# Fitting a nanobody to a UspA domain

A protein surface built from helices and loops poses a mixed chemical problem. Its oily side chains reward a partner that shields them from water, while the polar groups among them need new hydrogen bonds once that water is gone. Here a nanobody faces such a site on a UspA domain-containing protein from Bacillaceae.

Target sequence: MSKKIIVPIDDSIHSHHALQFALKIAKEMDGEIVIVNVQPNLFTPNIQRFIAKGEIQQYLQQMADEILEKASELISEEDVQVEKIVRIGIPKVEITKLAKELNAHQIVMGSRGMGPVKSAVLGSVSIGVLQLTPCPVTIVP

Starting nanobody: QLQLVESGGGLVQAGGSMRLSCAASRNIKNDAVGWHRQAPGKQRELVAKIVGDSIDYADSVKGRFTISRDNTKNTVYLQMNSLKVEDTAVYYCAALSPEREPLYWGQGTQVTVSS

Structure prediction before any mutation:
Amino acid sequence: MSKKIIVPIDDSIHSHHALQFALKIAKEMDGEIVIVNVQPNLFTPNIQRFIAKGEIQQYLQQMADEILEKASELISEEDVQVEKIVRIGIPKVEITKLAKELNAHQIVMGSRGMGPVKSAVLGSVSIGVLQLTPCPVTIVP
Amino acid sequence: QLQLVESGGGLVQAGGSMRLSCAASRNIKNDAVGWHRQAPGKQRELVAKIVGDSIDYADSVKGRFTISRDNTKNTVYLQMNSLKVEDTAVYYCAALSPEREPLYWGQGTQVTVSS
Repeated sequence: MSKKIIVPIDDSIHSHHALQFALKIAKEMDGEIVIVNVQPNLFTPNIQRFIAKGEIQQYLQQMADEILEKASELISEEDVQVEKIVRIGIPKVEITKLAKELNAHQIVMGSRGMGPVKSAVLGSVSIGVLQLTPCPVTIVP
Repeated sequence: QLQLVESGGGLVQAGGSMRLSCAASRNIKNDAVGWHRQAPGKQRELVAKIVGDSIDYADSVKGRFTISRDNTKNTVYLQMNSLKVEDTAVYYCAALSPEREPLYWGQGTQVTVSS
């Protein structure tokens, strides 16, 4: 069991709040933060008529890097080790797979992602992570 | 849901210039965007695209056409100079969001280049 806390980031306010809460936890346990962004799989025939396979990879990487860099700036002056990870796939699958690979202490995530409406209802990614998780999950409103 | 509306097409003499516009119904700052064209009896082909920081053109239009984007107006442009009769086609605007599977298309605008 590692001292790594996984924080999924999708550029939403909820994911940024989750990151700040995870910072508090990491400081108390002398742990480290792993921020992860999961990009959709765009390697379909129809999209490849518009964007070549290598360009799709670069495009997804660039979008993920911008999202993760913005998030890491929220905690850049803190004395906590931060790792940035990019995945391509289905968020609930890639987040929980990463948690298993890293033997994560916990996943800390927002209750919702890039939703247009405030709600008490958990987003589909949060529900999916709770169903598949190999470790404790903290949901931050 | 994204709507794309092209404008600026019409009739132009060979050697002339024309600027096409594509108005988007939402912010497209992070979308991959581009222009395609379809001549009568031919397949739709890529003309120009912006993907992230990269801009690419079909060989047949390099040096003559320029794609650009104005994110404050949610608009993509195609400046077409030194037009040739073979540039005659219906021009379509296209956009792709990283979070969305379908490639969105406009309805097209006719460009006709006369000799």

Each design mutates the best design so far. All structures are computer predictions, and all outcomes come from scoring their interfaces rather than from measurement. Residues are numbered sequentially along each chain, not by an antibody scheme.

## 1. G34V

G34V adds a branched side chain to CDR1, the first of the nanobody's binding loops. The starting design has no reliable placement on the target, so Gly34 has no known partners.

The variant is inferior by the score. Its placement is also uncertain, leaving no contacts to explain why.

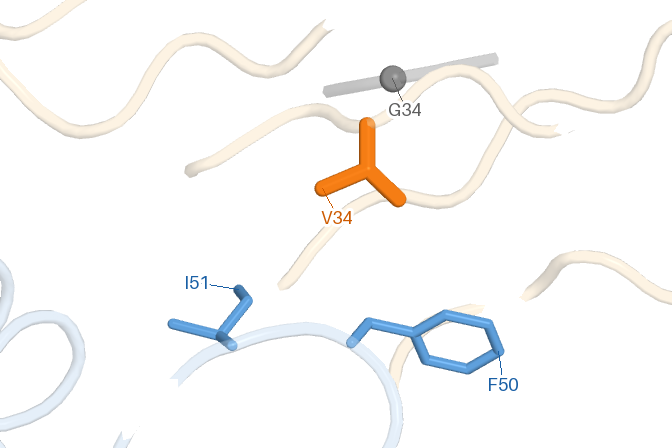
G34V near target Phe50 and Ile51, with the old side chain in gray, the new in orange and the target in blue. Dashes in these pictures mark polar contacts in a single prediction; a bond that most other predictions lack is treated as absent in the text.

## 2. V51I and R100Y

V51I lengthens an oily CDR2 side chain, and R100Y trades a CDR3 charge for an aromatic ring. Neither original residue has dependable contacts.

The pair underperforms in silico. The model still cannot settle on a binding position, and the two effects cannot be separated.

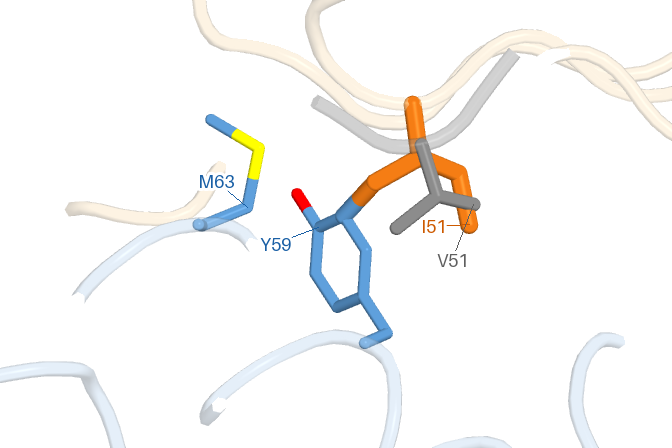
V51I in an overlay of the two designs, with target Tyr59 and Met63.

## 3. L103Q

In CDR3, L103Q replaces a leucine, its partners likewise unknown, with a polar amide.

Predicted binding is weaker, and the starting design stays. The modelled complex remains too uncertain to suggest a cause.

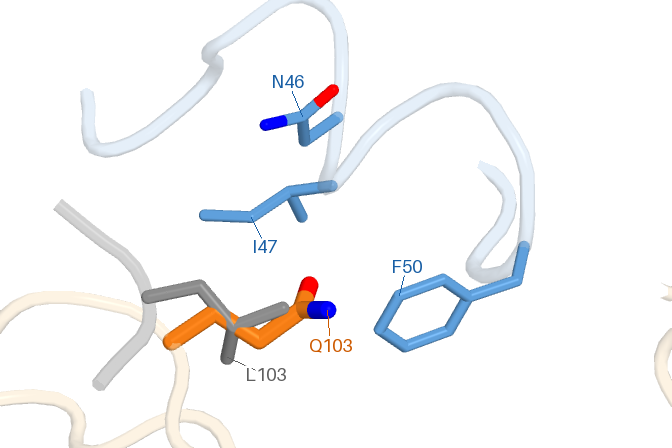
L103Q with target Asn46, Ile47 and Phe50.

## 4. D56S and E101R

D56S removes a negative charge from CDR2, while E101R reverses one in CDR3. Neither acid can be assigned a partner.

This design is superior by the score, and both mutations carry forward. Neither new residue touches the target consistently, so direct contacts do not explain the gain.

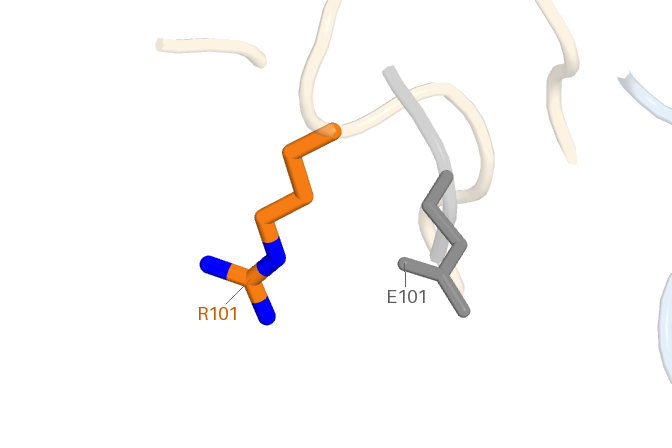
E101R, with no target residue close enough to be drawn.

## 5. N30D, K49T and L103Y

N30D puts an acid in CDR1, where Asn30 rests against target Met63 and hydrogen-bonds through its backbone to target Tyr59. K49T shortens a CDR2 lysine that forms a salt bridge with target Glu55 and a hydrogen bond to the backbone of target Phe50. L103Y replaces a leucine that grazes target Asn46 and Phe50.

Predicted binding is far weaker, and the nanobody loses its well-defined position. Threonine has neither the reach nor the charge of lysine, which makes K49T a plausible cause, though the other mutations may contribute.

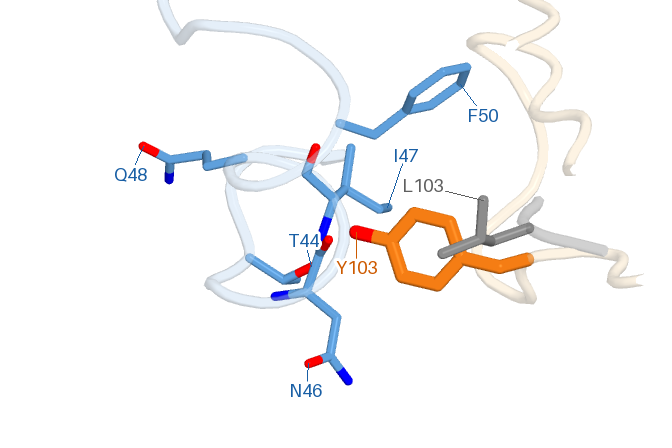
L103Y in an overlay of the two designs, with target Asn46, Ile47 and Phe50.

## 6. V33L, E99R and P102Q

V33L enlarges a CDR1 valine that brushes target Phe50. In CDR3, E99R reverses a charge lying at the edge of target Pro40, and P102Q removes a proline in faint contact with target Leu42 and Ile47.

The trio outperforms by a wide margin in silico and is kept. Leu33 still only brushes Phe50, Arg99 skims target Met114, Gly115 and Pro116, and Gln102 has no steady partner.

The clearer changes lie elsewhere. Binder Arg101 now lies against target Pro40 and hydrogen-bonds to the backbone of target Asn41, and the backbone of binder Asp53 bonds to target Gln62. Meanwhile, binder Asn30 and Leu96 lose their packing against target Met63 and Ile51, respectively. The benefit may come indirectly, from reseated loops, and no single mutation can claim it.

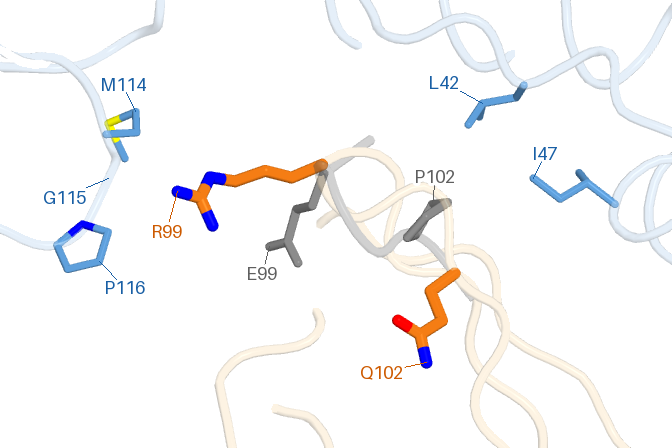
E99R and P102Q with target Leu42, Ile47, Met114, Gly115 and Pro116.

## 7. K29R and P98V

K29R alters the CDR1 lysine that pairs with target Glu66. P98V replaces a CDR3 proline nestled against target Tyr59 and Met63.

The combination is predicted to be harmful. Val98 adds target Pro40, Leu42 and Leu60 to the proline's partners, but Arg29 loses the salt bridge. Binder Ala32 also lets go of Tyr59, and binder Asp53 loses its bond to target Gln62. Wider oily contact apparently fails to repay these losses.

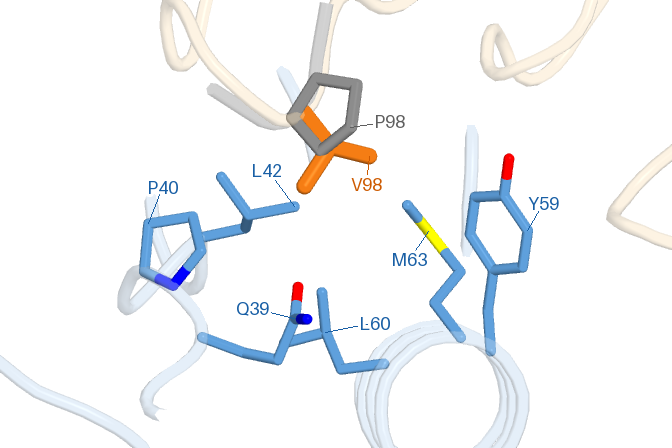
P98V with target Pro40, Leu42, Tyr59, Leu60 and Met63.

## 8. L33V, V51I and R101A

L33V shrinks the residue brushing target Phe50, and V51I extends a valine seated against target Ile51 and Tyr59. R101A truncates the arginine that covers target Pro40 and Leu42 and bonds to the Asn41 backbone.

By the score, the result is inferior. The new isoleucine also reaches target Glu55, and binder Leu96 regains target Ile51. However, Ala101 makes only glancing contacts, and binder Asp53 loses its bond to target Gln62. The missing arginine is a likely contributor.

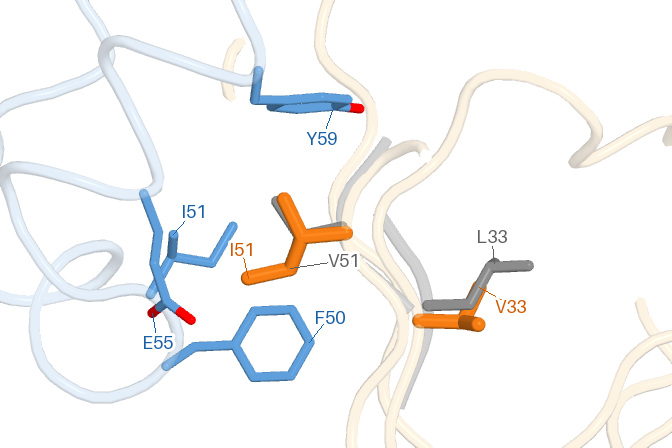
V51I and L33V with target Phe50, Ile51, Glu55 and Tyr59.

## 9. L103F

L103F puts an aromatic ring in place of a leucine that now sits against target Phe50.

Predicted binding is stronger, making this the best design so far. Phe103 spans target Ile47 and Phe50. Binder Trp105 joins it on Phe50 and binder Asn30 returns to target Met63, although binder Leu96 leaves Phe50 and binder Pro98 leaves target Tyr59. The broad, nonpolar ring probably covers this oily patch better than leucine does.

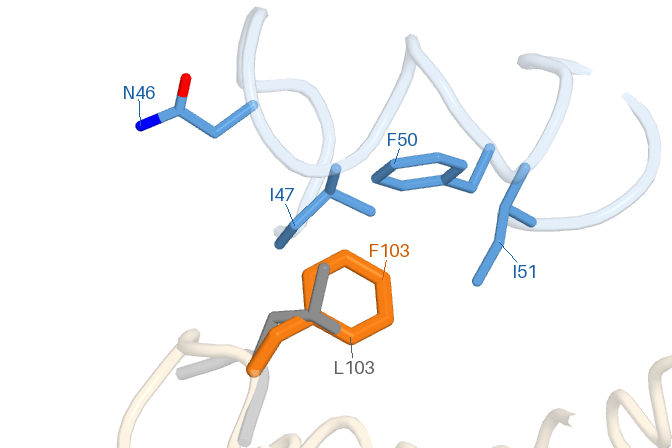
L103F with target Asn46, Ile47, Phe50 and Ile51.

## 10. V51L, L96Q and F103V

V51L reshapes the side chain facing target Ile51 and Tyr59. L96Q makes a CDR3 contact with target Ile47 polar, and F103V removes the ring covering Ile47 and target Phe50.

The design underperforms severely in silico, with no trustworthy binding position. Disturbing so much hydrophobic packing at once may undo the core of the interface.

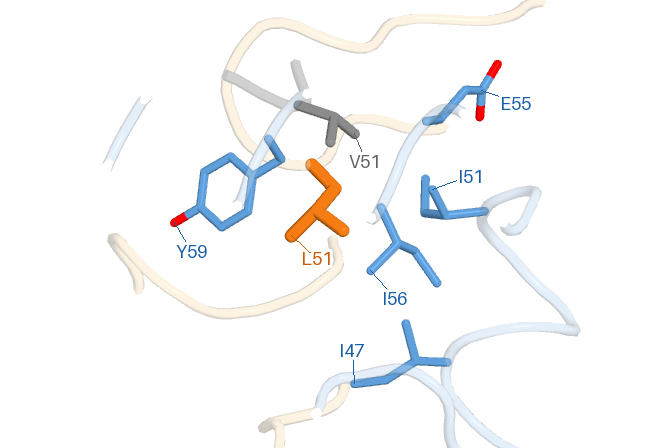
V51L with target Ile47, Ile51, Glu55, Ile56 and Tyr59.

## 11. R101E

R101E reverses the charge of the arginine that lies across target Pro40 and Leu42 and bonds to the Asn41 backbone.

This mutation is predicted to be harmful. Glutamate keeps the packing but loses the hydrogen bond. Arginine can donate a hydrogen bond to a backbone carbonyl and glutamate cannot, which probably explains the difference, though charge itself may matter too.

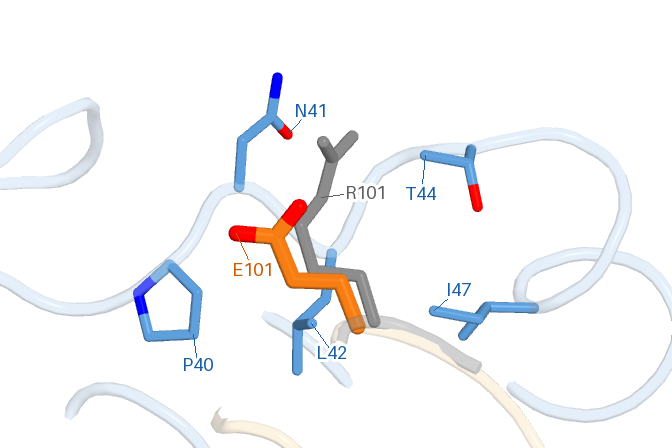
R101E with target Pro40, Asn41 and Leu42.

## 12. A32L, P98V and R101Y

A32L enlarges a CDR1 alanine that touches target Tyr59 and bonds to it through the backbone. P98V replaces the proline on target Met63, and R101Y replaces the arginine on the target's Pro40–Leu42 loop.

The variant is far inferior by the score. Leu32 contacts target Ile51 and Tyr59, Val98 meets Pro40, Leu42 and Tyr59, and Tyr101 covers Pro40 and Leu42. Binder Asp53 gains a hydrogen bond to target Gln62, but those from positions 32 and 101 vanish, as does packing by binder Asn30 and Trp105. Added oily bulk seems a poor substitute for the original fit.

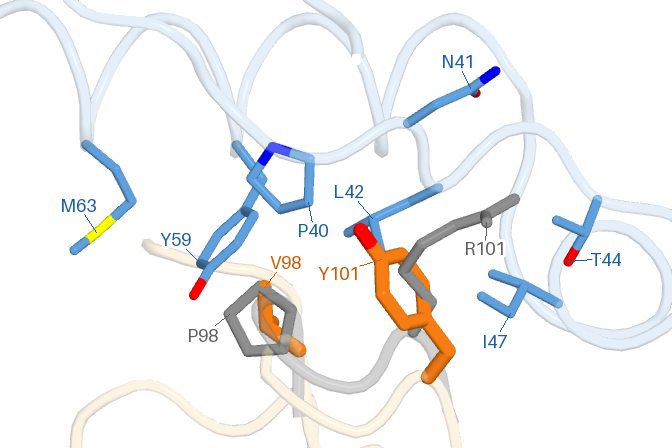
R101Y and P98V with target Pro40, Asn41, Leu42, Tyr59 and Met63.

## 13. L96F and R99L

L96F enlarges the leucine on target Ile47, while R99L removes the charge of an arginine that just reaches target Pro116.

Predicted binding is much weaker. Yet Phe96 contacts target Leu42, Ile47, Ile51 and Tyr59, and binder Pro98 regains Tyr59. Leu99 has no lasting partner. The contacts do not explain the drop, though a crowded ring or the lost charge could.

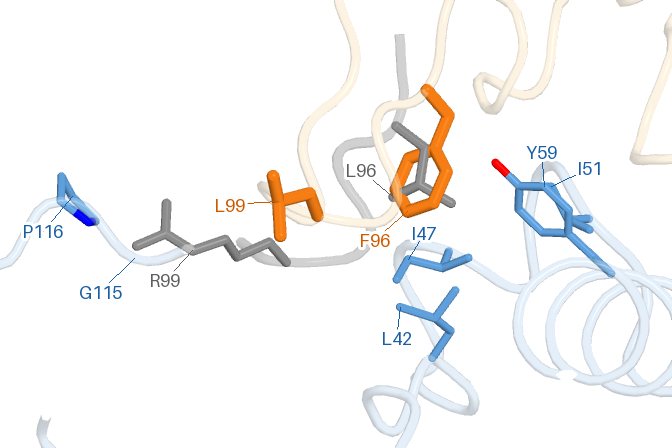
L96F and R99L with target Leu42, Ile47, Ile51, Tyr59 and Pro116.

## 14. L96F, R99M and R101V

L96F changes the same contact with target Ile47. R99M and R101V put nonpolar residues in place of the arginines beside target Pro116 and on the target's Pro40–Leu42 loop.

Together they are predicted to be very harmful. Phe96 meets target Leu42, Ile47 and Ile51, Met99 finds no steady contact, and Val101 keeps only Leu42. Both Phe96 designs also lose Arg99, so the ring alone cannot be blamed.

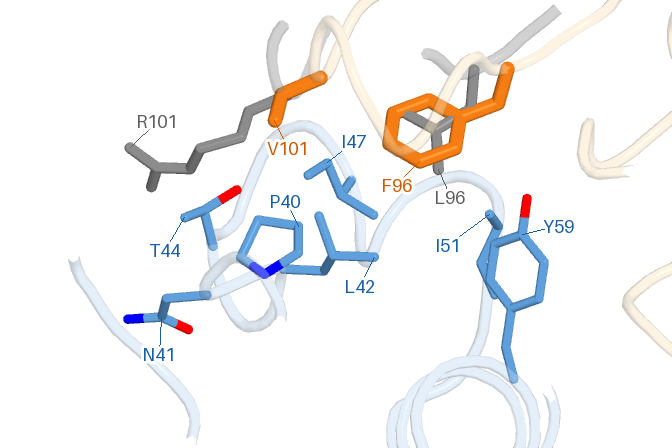
L96F and R101V with target Pro40, Asn41, Leu42, Ile47 and Ile51.

## 15. G52K and F103L

G52K adds a long, charged side chain to a CDR2 glycine that lightly touches target Tyr59 and Gln62. F103L takes away the ring on target Ile47 and Phe50.

The pair underperforms in silico. Lys52 lies along target Tyr59, Gln62 and Met63 and forms a salt bridge with target Glu66. Binder Leu46 and Leu96 gain Phe50, but Leu103 misses Ile47, binder Asp53 loses Gln62 and binder Asn30 loses Met63. Design 9 suggests that removing the ring is costly, so the lysine's own effect remains unclear.

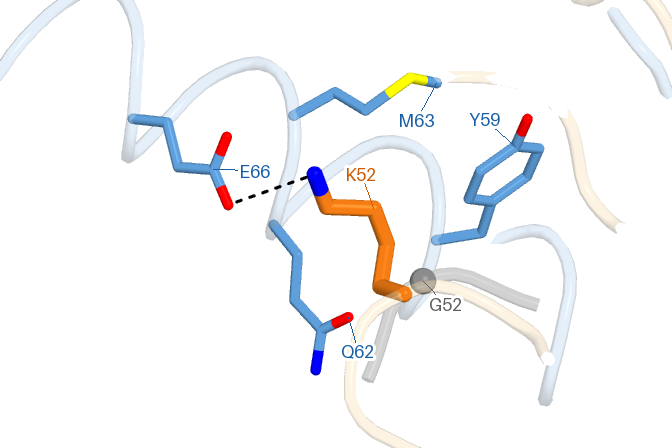
G52K with target Tyr59, Gln62, Met63 and Glu66.

## What this target wants

Design 9 is the best overall. It carries V33L, D56S, E99R, E101R, P102Q and L103F, has a confidently modelled interface, and is far superior to the start by the score.

Final sequence: QLQLVESGGGLVQAGGSMRLSCAASRNIKNDALGWHRQAPGKQRELVAKIVGDSISYADSVKGRFTISRDNTKNTVYLQMNSLKVEDTAVYYCAALSPRRRQFYWGQGTQVTVSS

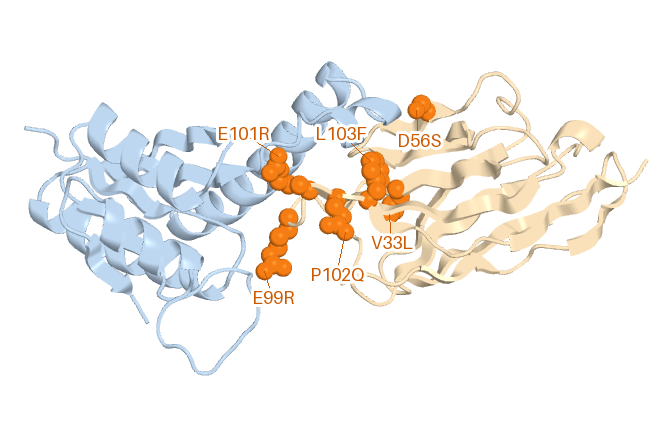
The final complex, with the target in pale blue, the binder in pale orange and the mutated side chains as orange spheres.

The predictions favor a nonpolar cover for target Ile47, Phe50 and Ile51. Phenylalanine is preferred over leucine at binder position 103, supported by Leu96, Val51 and the framework's His36 and Trp105. Compact binder residues, Ala32 and Pro98, fit against target Tyr59 and Met63.

Around that core, they favor well-placed polar groups. The clearest case is arginine at binder position 101, which combines packing with a bond to the backbone of target Asn41. Binder Lys29 and Lys49 pair with target Glu66 and Glu55, while the backbones of binder Asn30, Ala32 and Asp53 hold target Tyr59 and Gln62, though none of these is tested alone.

The predictions disfavor combinations that shrink the oily core and make it polar, pair a ring at position 96 with the loss of Arg99, or trade hydrogen bonds and salt bridges for bulk. On this surface, touching more residues does not reliably mean stronger predicted binding.